# Nanobody variants against a response regulator

The target is a response regulator transcription factor from Actinomycetes.

Target sequence: MTTGTTRPSPSAHSTHAAYVAVAPQTLGRLRLLTVGSVELNLDGMAVRIAGRGVHMAPKEFELLAVLMQNAGRLLTRRQLLDAVWGEDYPDRNKTLDVHIRRLRRHLEVDPDAYARMRTVRGLGYVFDIAD

Starting nanobody, numbered sequentially along the chain: DVQLVESGGGLVQPGGSLRLSCAASGFTNSIVAMGWFRQAPGKEREFIGAIHTLSGNHYYAISERGRFTISRDNSKNTLYLQMNSLRPEDTAVYYCAADDDWGLDVRDPENYSYWGQGTLVTVSS

Predicted starting complex, target first:
């Protein structure tokens, strides 16, 4: 029997709560997701691009987080809608297109970060892992 | 040490209800997805439902919509499965799963890194 289901657990990320309960084990841990110059703090829903803090709306942040956790992989429109907006969310209201455009505007502060967000026409989007 | 501990399984009559709990502990990273799966003898592990903890989105197997409800207590890192109108076909080992990566498809058991040991639910006819 092949048990090829094991993944490395590369994550150092925490899910949002109103605040992290006061637990000593949270001291010194990293709750960051980083690709190139783009850095997400999942606890604070905070973004830095090339060292500069950037304000994002919650759905913009969630979309970027999904793309960055899957950096280098093509994510289809259906996959992105399902992950961020939930099952059976319709694709006819341009919600995804609007949010990708807003993400790109945020990424424009750094040309390298901006270039990572690629459209694959007819299929979906890739956030490149480059280097 | 990461731990997921299921509880609440047992023997129940057809038409009855059970509430399963899954307590998560030892995570140093954020839990971004938690879900319930089940496995009956001789069958593959089957998706029941899941929550993306950051977005709050709930996902259910189509066949279980209306009978089963998942919920989460964020302050206790506990996931619940309320099962109603139980049938003999619901007899299985029920597993809690969690992942600290932003999982793309919460329905796929391959996307979960952490699993509980399971709790047996028996629905006797």
């Amino acid at each position: 029997m092949t048990t090829g289901t094991t993944r490395p657990s590369p994550s150092a990320h925490s899910t949002h709560a109103a605040y992290v309960a006061v637990a000593p084990q949270t001291l010194g841990r990293l709750r960051l997701l980083t690709v190139g110059s783009v850095e997400l703090n999942l606890d604070g829903m905070a973004v830095r691009i090339a060292g500069r803090g950037v304000h994002m709306a919650p759905k913009e942040f969630e979309l970027l987080a999904v793309l960055m956790q899957n950096a280098g992989r093509l994510l289809t429109r259906r996959q992105l809608l399902d992950a961020v907006w939930g099952e059976d969310y319709p694709d006819r209201n341009k919600t995804l297109d609007v949010h990708i455009r807003r993400l790109r505007r945020h990424l424009e502060v750094d040309p390298d970060a901006y270039a990572r967000m690629r459209t694959v026409r007819g299929l979906g989007y890739v956030f490149d892992i480059a280097d | 040490d990461v731990q997921l501990v299921e509880s609440g399984g047992g023997l129940v009559q057809p038409g009855g209800s059970l509430r399963l709990s899954c307590a998560a502990s030892g995570f140093t990273n954020s839990i971004v997805a938690m879900g319930w799966f089940r496995q009956a003898p001789g069958k593959e592990r089957e998706f029941i439902g899941a929550i993306h903890t950051l977005s709050g989105n709930h996902y259910y197997a189509i066949s279980e919509r209306g009978r089963f409800t998942i919920s989460r207590d964020n302050s206790k890192n506990t996931l619940y499965l309320q099962m109603n109108s139980l049938r003999p076909e619901d007899t299985a080992v029920y597993y809690c799963a969690a992942d600290d990566d932003w999982g793309l498809d919460v329905r796929d058991p391959e996307n979960y890194s952490y699993w509980g040991q399971g709790t047996l639910v028996t629905v006797s006819s």

No experiment stands behind these structures or binding outcomes; all are predictions.

## S30N and W102Y

In what direction, if any, would S30N with W102Y move binding relative to the starting design, our reference?

Prediction: Downward. In the reference, CDR1 residue S30 hydrogen-bonds to target D43, while W102 in CDR3 rests against target V66 and Q69 and bonds to Q69 through its backbone. The mutant cannot be placed reliably. Tyrosine may cover this helix less well than tryptophan, but either edit could be responsible.

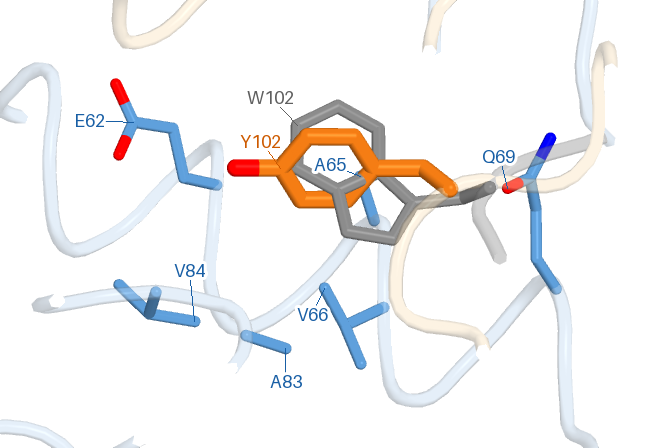
W102Y overlaid on the reference pose, with the old side chain gray, the new one orange, and target E62, A65, V66, Q69, A83 and V84 blue. Throughout, dashed lines are the polar contacts of just the one model drawn; only those that persist from model to model count as bonds in the text.

## H58K

Is H58K likely to make the binder stickier toward the target?

Prediction: No, likely far less sticky. H58 in CDR2 only grazes target E87, and the lysine mutant has no dependable bound structure. So slight a contact does not explain so large a loss.

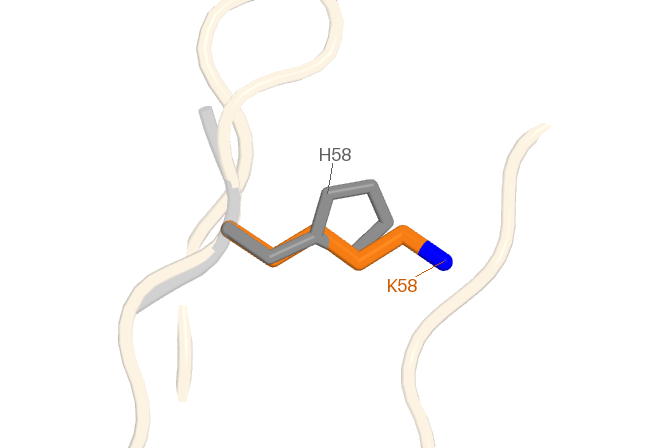
H58K overlaid on the reference pose, with no target residue near enough to draw.

## L104I

Does L104I raise, lower or preserve binding?

Prediction: It lowers it sharply. L104 in CDR3 makes a hydrophobic contact with target L75, and with isoleucine the binding geometry becomes uncertain. The two side chains are equal in size, so the trouble probably lies in shape: isoleucine branches closer to the backbone.

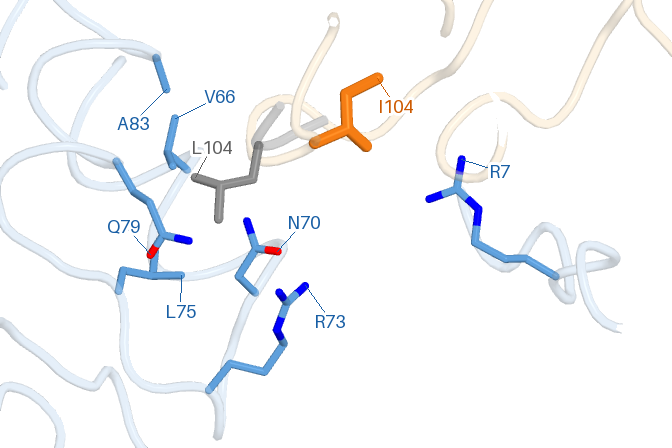
L104I overlaid on the reference pose, near target V66, L75 and Q79.

## Y59I and S113G

Does the mutant with Y59I and S113G bind less well than the reference?

Prediction: Yes, far less well. Y59 in CDR2 hydrogen-bonds to the backbone of target D82 and lies against G86 and E87, whereas S113 in CDR3 merely brushes target R7. No trustworthy complex emerges. Losing tyrosine's ring and hydroxyl seems the likelier cause, though glycine could also loosen CDR3.

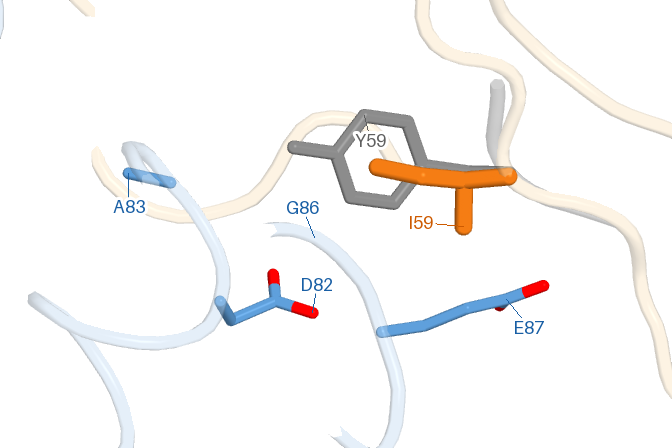
Y59I overlaid on the reference pose, with target D82, A83, G86 and E87.

## L104V

Which way, if any, would L104V move binding?

Prediction: Steeply downward. The mutant's position on the target is unresolved. Valine branches early, like isoleucine, and is shorter than leucine, which suggests that the contact with target L75 depends on leucine's shape and reach.

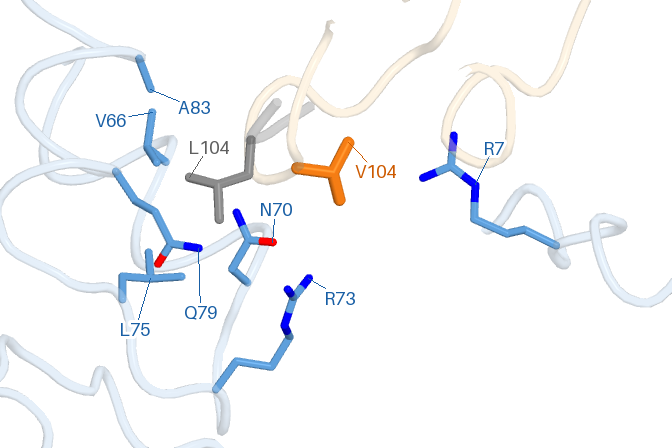
L104V overlaid on the reference pose, near target V66, L75 and Q79.

## N29S and W102F

Are N29S and W102F likely to make the binder stickier?

Prediction: No, likely less sticky. N29 in CDR1 hardly meets target R29, while binder W102 leans on target V66 and Q69. The new contacts are uncertain. Both mutants with a smaller ring at 102 fall behind, hinting that tryptophan's breadth matters, although each carries a second edit.

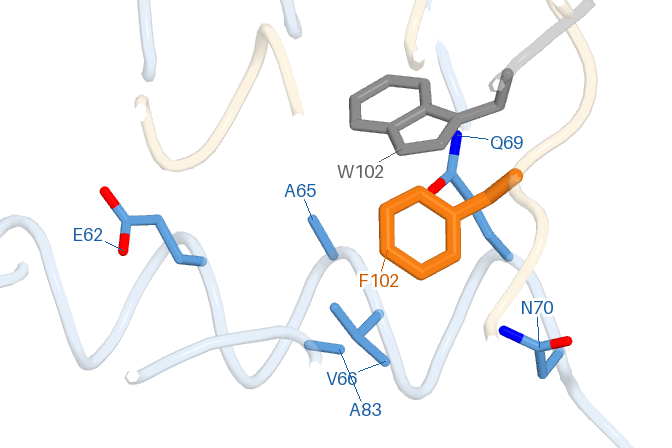
W102F with target E62, A65, V66, Q69, N70 and A83.

## F27D and D99N

Do F27D and D99N together raise, lower or preserve binding?

Prediction: They lower it greatly. D99 in CDR3 forms a salt bridge with target R7, and F27 in CDR1 just skims target R29. The mutant finds no convincing placement. Asparagine removes the bridge's negative charge, while aspartate in place of a hydrophobic ring may unsettle CDR1; the effects cannot be separated.

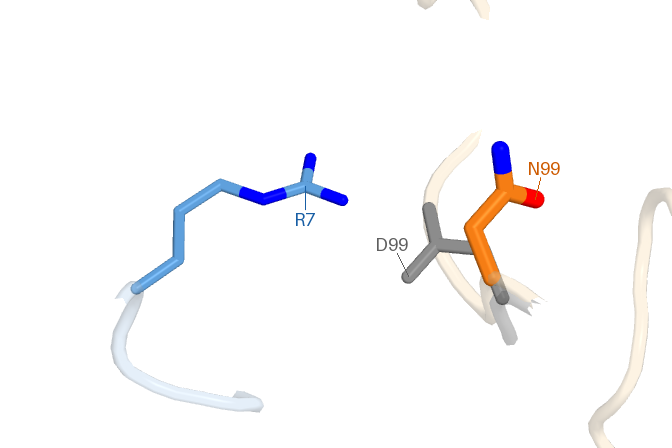
D99N overlaid on the reference pose, with target R7.

## S30G and Y112A

Does the mutant with S30G and Y112A bind less well than the reference?

Prediction: Yes, much less well. Glycine lacks the hydroxyl that binder S30 offers target D43. Y112 in CDR3 has only a glancing contact with target R7, but its ring might support the loop. With no reliable model of the complex, either explanation remains possible.

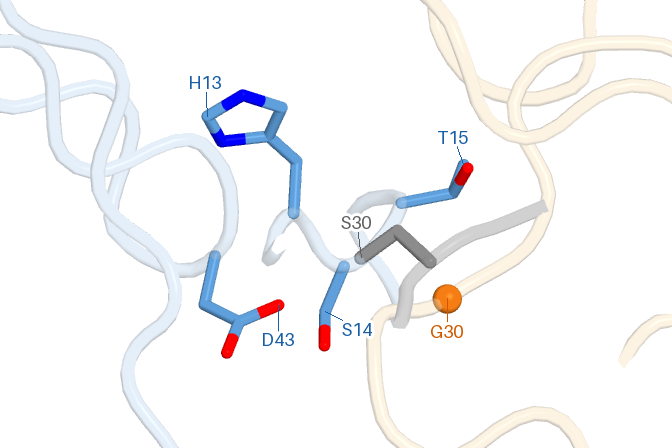
S30G overlaid on the reference pose, with target H13, S14, T15 and D43.

## Y59R

In what direction, if any, would Y59R move binding?

Prediction: Far downward. Arginine might seem suited to target D82 and E87, yet it yields no credible bound arrangement. This single edit suggests that tyrosine's flat ring and its bond to the target backbone matter more here than complementary charge.

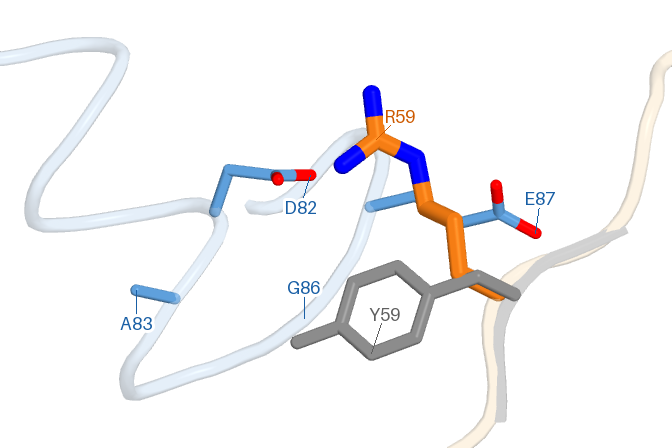
Y59R overlaid on the reference pose, with target D82, A83, G86 and E87.

## H52R

Is H52R likely to make the binder stickier?

Prediction: Yes, likely stickier, and this mutant becomes the reference. H52 in CDR2 sits against target A83 and hydrogen-bonds to its backbone. Arginine keeps the packing without that bond, the binder shifts, and its W102 loses the backbone bond to target Q69. These contacts do not explain the gain, though a long, positive side chain may suit this generally acidic region.

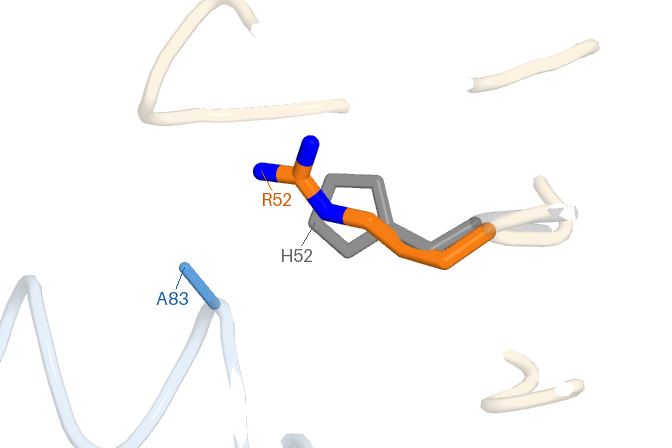
H52R with target A83.

## L54F and H58K

Do L54F and H58K together raise, lower or preserve binding?

Prediction: They raise it, and both join H52R in the reference. In CDR2, L54 contacts target M45 and E62, whereas F54 keeps only M45, whose sulfur-containing side chain is a plausible partner for an aromatic ring. Binder K58, like histidine, scarcely reaches target E87. The binder resettles, and its S30 gains a backbone hydrogen bond to target D43.

H58K alone is strongly unfavorable in the starting design. Its effect may depend on the surrounding residues, or F54 may outweigh it.

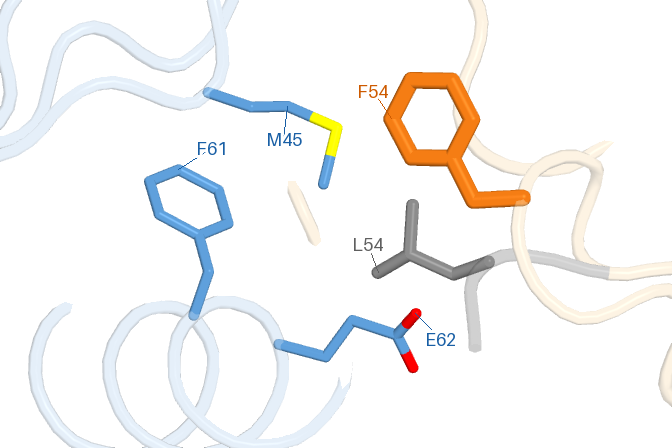
L54F with target M45, F61 and E62.

## S55Y and E110H

Does the mutant with S55Y and E110H bind less well than the reference?

Prediction: Yes, less well. S55 in CDR2 lightly touches target K59 and E62. Tyrosine presses against both, as well as P58, and hydrogen-bonds to the K59 backbone. However, the binder moves and its S30 loses the backbone bond to target D43, so local gains may cost fit elsewhere. CDR3 position 110 has no lasting target contact before or after, but could act indirectly.

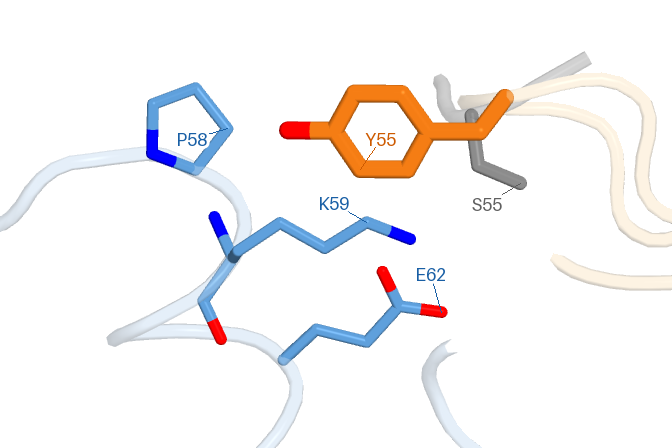
S55Y with target P58, K59 and E62.

## N57Y and Y114V

Which way, if any, would N57Y with Y114V move binding?

Prediction: Sharply downward. N57 in CDR2 hydrogen-bonds to the backbone of target V84 and nestles against G86, while Y114 in CDR3 has no persistent target contact. The mutant's placement is unclear. Tyrosine may be too bulky for so close an approach, though Y114V could also disturb the nanobody itself.

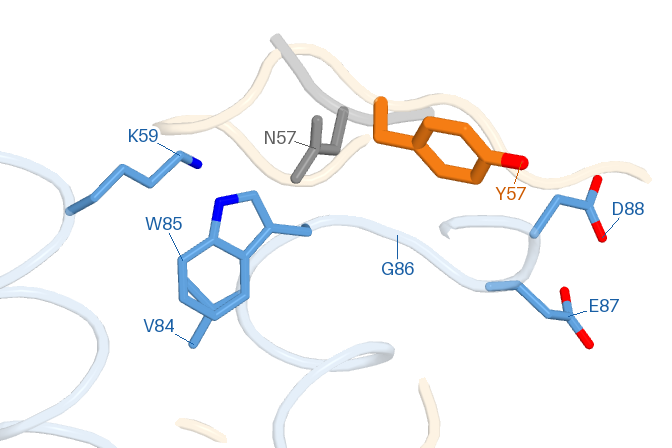
N57Y with target K59 and V84 through D88.

## N57H and Y59N

Are N57H and Y59N likely to make the binder stickier?

Prediction: No, likely far less sticky. The edits replace the residues that bond to the target backbone at V84 and D82, and no well-defined complex results. Both replacements can form hydrogen bonds, so polarity without the matching geometry appears insufficient.

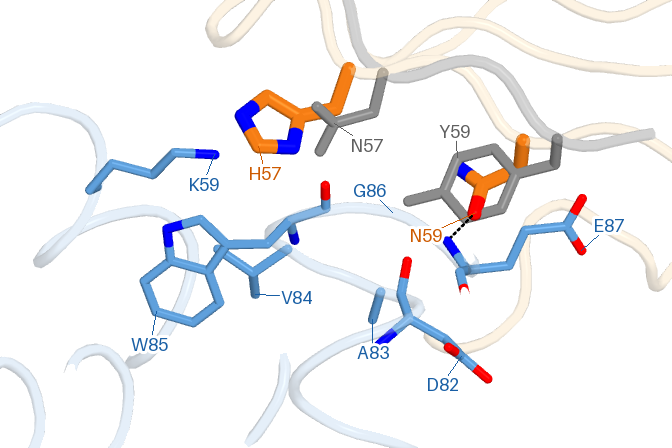
N57H and Y59N with target K59 and D82 through E87.

## N29S and Y59G

Do N29S and Y59G together raise, lower or preserve binding?

Prediction: They lower it greatly. Binder N29 now rests against target R31 and D43, and binder Y59 covers target D82, G86 and E87 while bonding to the D82 backbone. The mutant's contacts cannot be assigned. Y59G is the stronger suspect, since the other mutants lacking this tyrosine also fall far behind.

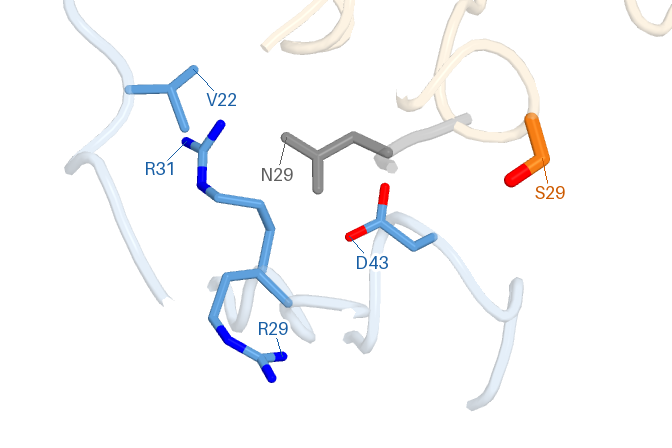
N29S overlaid on the reference pose, with target V22, R29, R31 and D43.

## D100N

Does the D100N mutant bind less well than the reference?

Prediction: No, about as well, and the reference keeps D100. This CDR3 aspartate forms a salt bridge with target R31. After a shift in pose, asparagine lies against R31 and hydrogen-bonds to it through the binder backbone, which may make up for the missing charge.

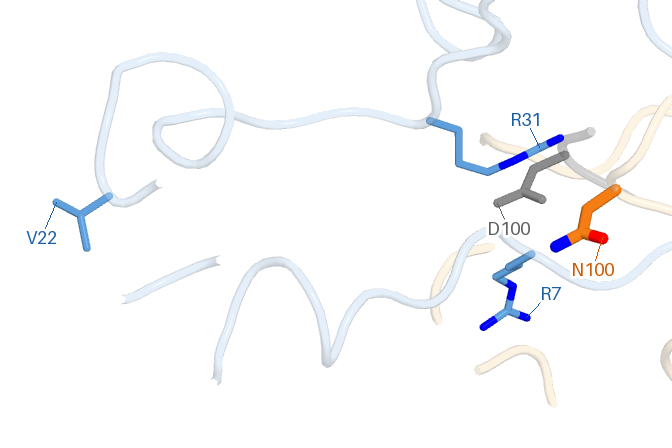
D100N with target R7, V22 and R31.

## N29S and D101L

In what direction, if any, would N29S with D101L move binding?

Prediction: Upward, and both edits enter the reference. D101 in CDR3 has a salt bridge to target R31 and a hydrogen bond to target Q69. Leucine gives up the bridge and bonds to Q69 through its backbone as the binder repositions. Binder S29 keeps asparagine's contact with target R31 but not D43. Leucine may be easier to shield from water than aspartate, though neither edit can be credited alone.

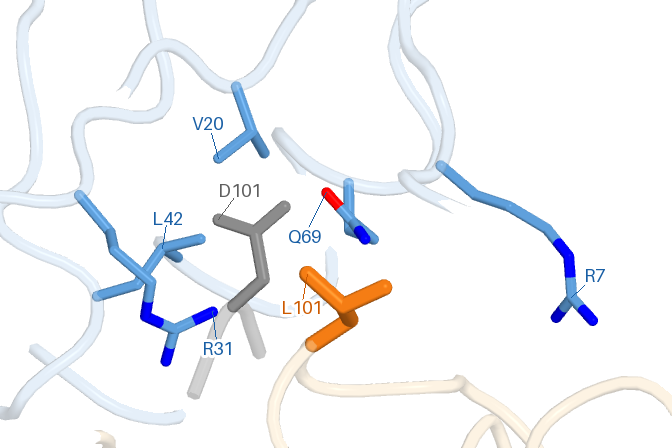
D101L with target R7, V20, R31, L42 and Q69.

## L101G

Is L101G likely to make the binder stickier?

Prediction: No, likely less sticky, so L101 stays. The pose changes, but glycine retains the backbone bond to target Q69, so that bond cannot explain the difference. Leucine may fill space near target V20 and L42, or glycine may leave CDR3 too flexible.

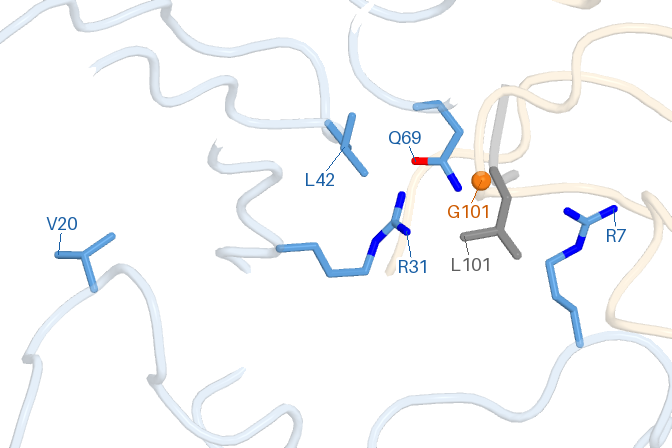
L101G with target R7, V20, R31, L42 and Q69.

## What this target wants from a binder

The best design in the series carries N29S, H52R, L54F, H58K and D101L. It is predicted to bind far better than the start, with a confidently modelled interface.

Final sequence: DVQLVESGGGLVQPGGSLRLSCAASGFTSSIVAMGWFRQAPGKEREFIGAIRTFSGNKYYAISERGRFTISRDNSKNTLYLQMNSLRPEDTAVYYCAADDLWGLDVRDPENYSYWGQGTLVTVSS

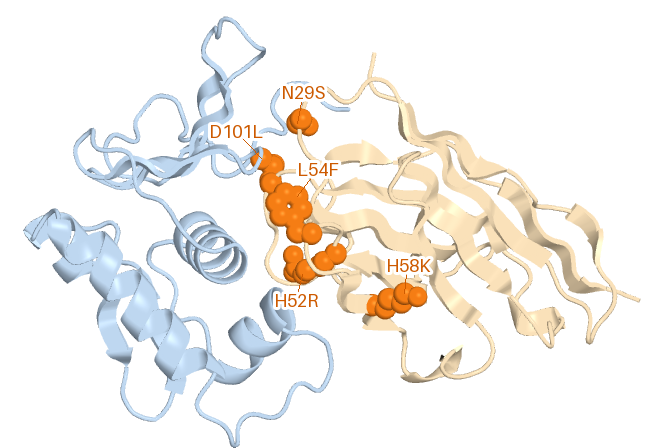
The final complex, with the target pale blue, the binder pale orange and side chains that differ from the start as orange spheres.

In CDR2, the predictions favor side chains that hydrogen-bond to the target backbone where a helix ends: binder Y59, R52 and N57 reach target D82, A83 and V84, respectively, in the final model. Single edits support tyrosine at 59 and arginine at 52, whereas F54 and K58 are supported only as a pair.

In CDR3, they favor leucine at 104 against target L75 and Q79, leucine over glycine at 101, and probably tryptophan at 102, which ends up against target F61, E62 and A65. Around these, binder S30 hydrogen-bonds to target D43, binder R65 and R107 both pair with target E87, and binder position 100 meets target R31 about equally well as aspartate or asparagine.

The predictions argue against replacing binder Y59 or putting early-branching side chains at 104. Less firmly, since the edits come in pairs, they disfavor rings at 57, smaller rings at 102 and changes to S30. Extra contacts or opposite charges do not by themselves ensure better predicted binding.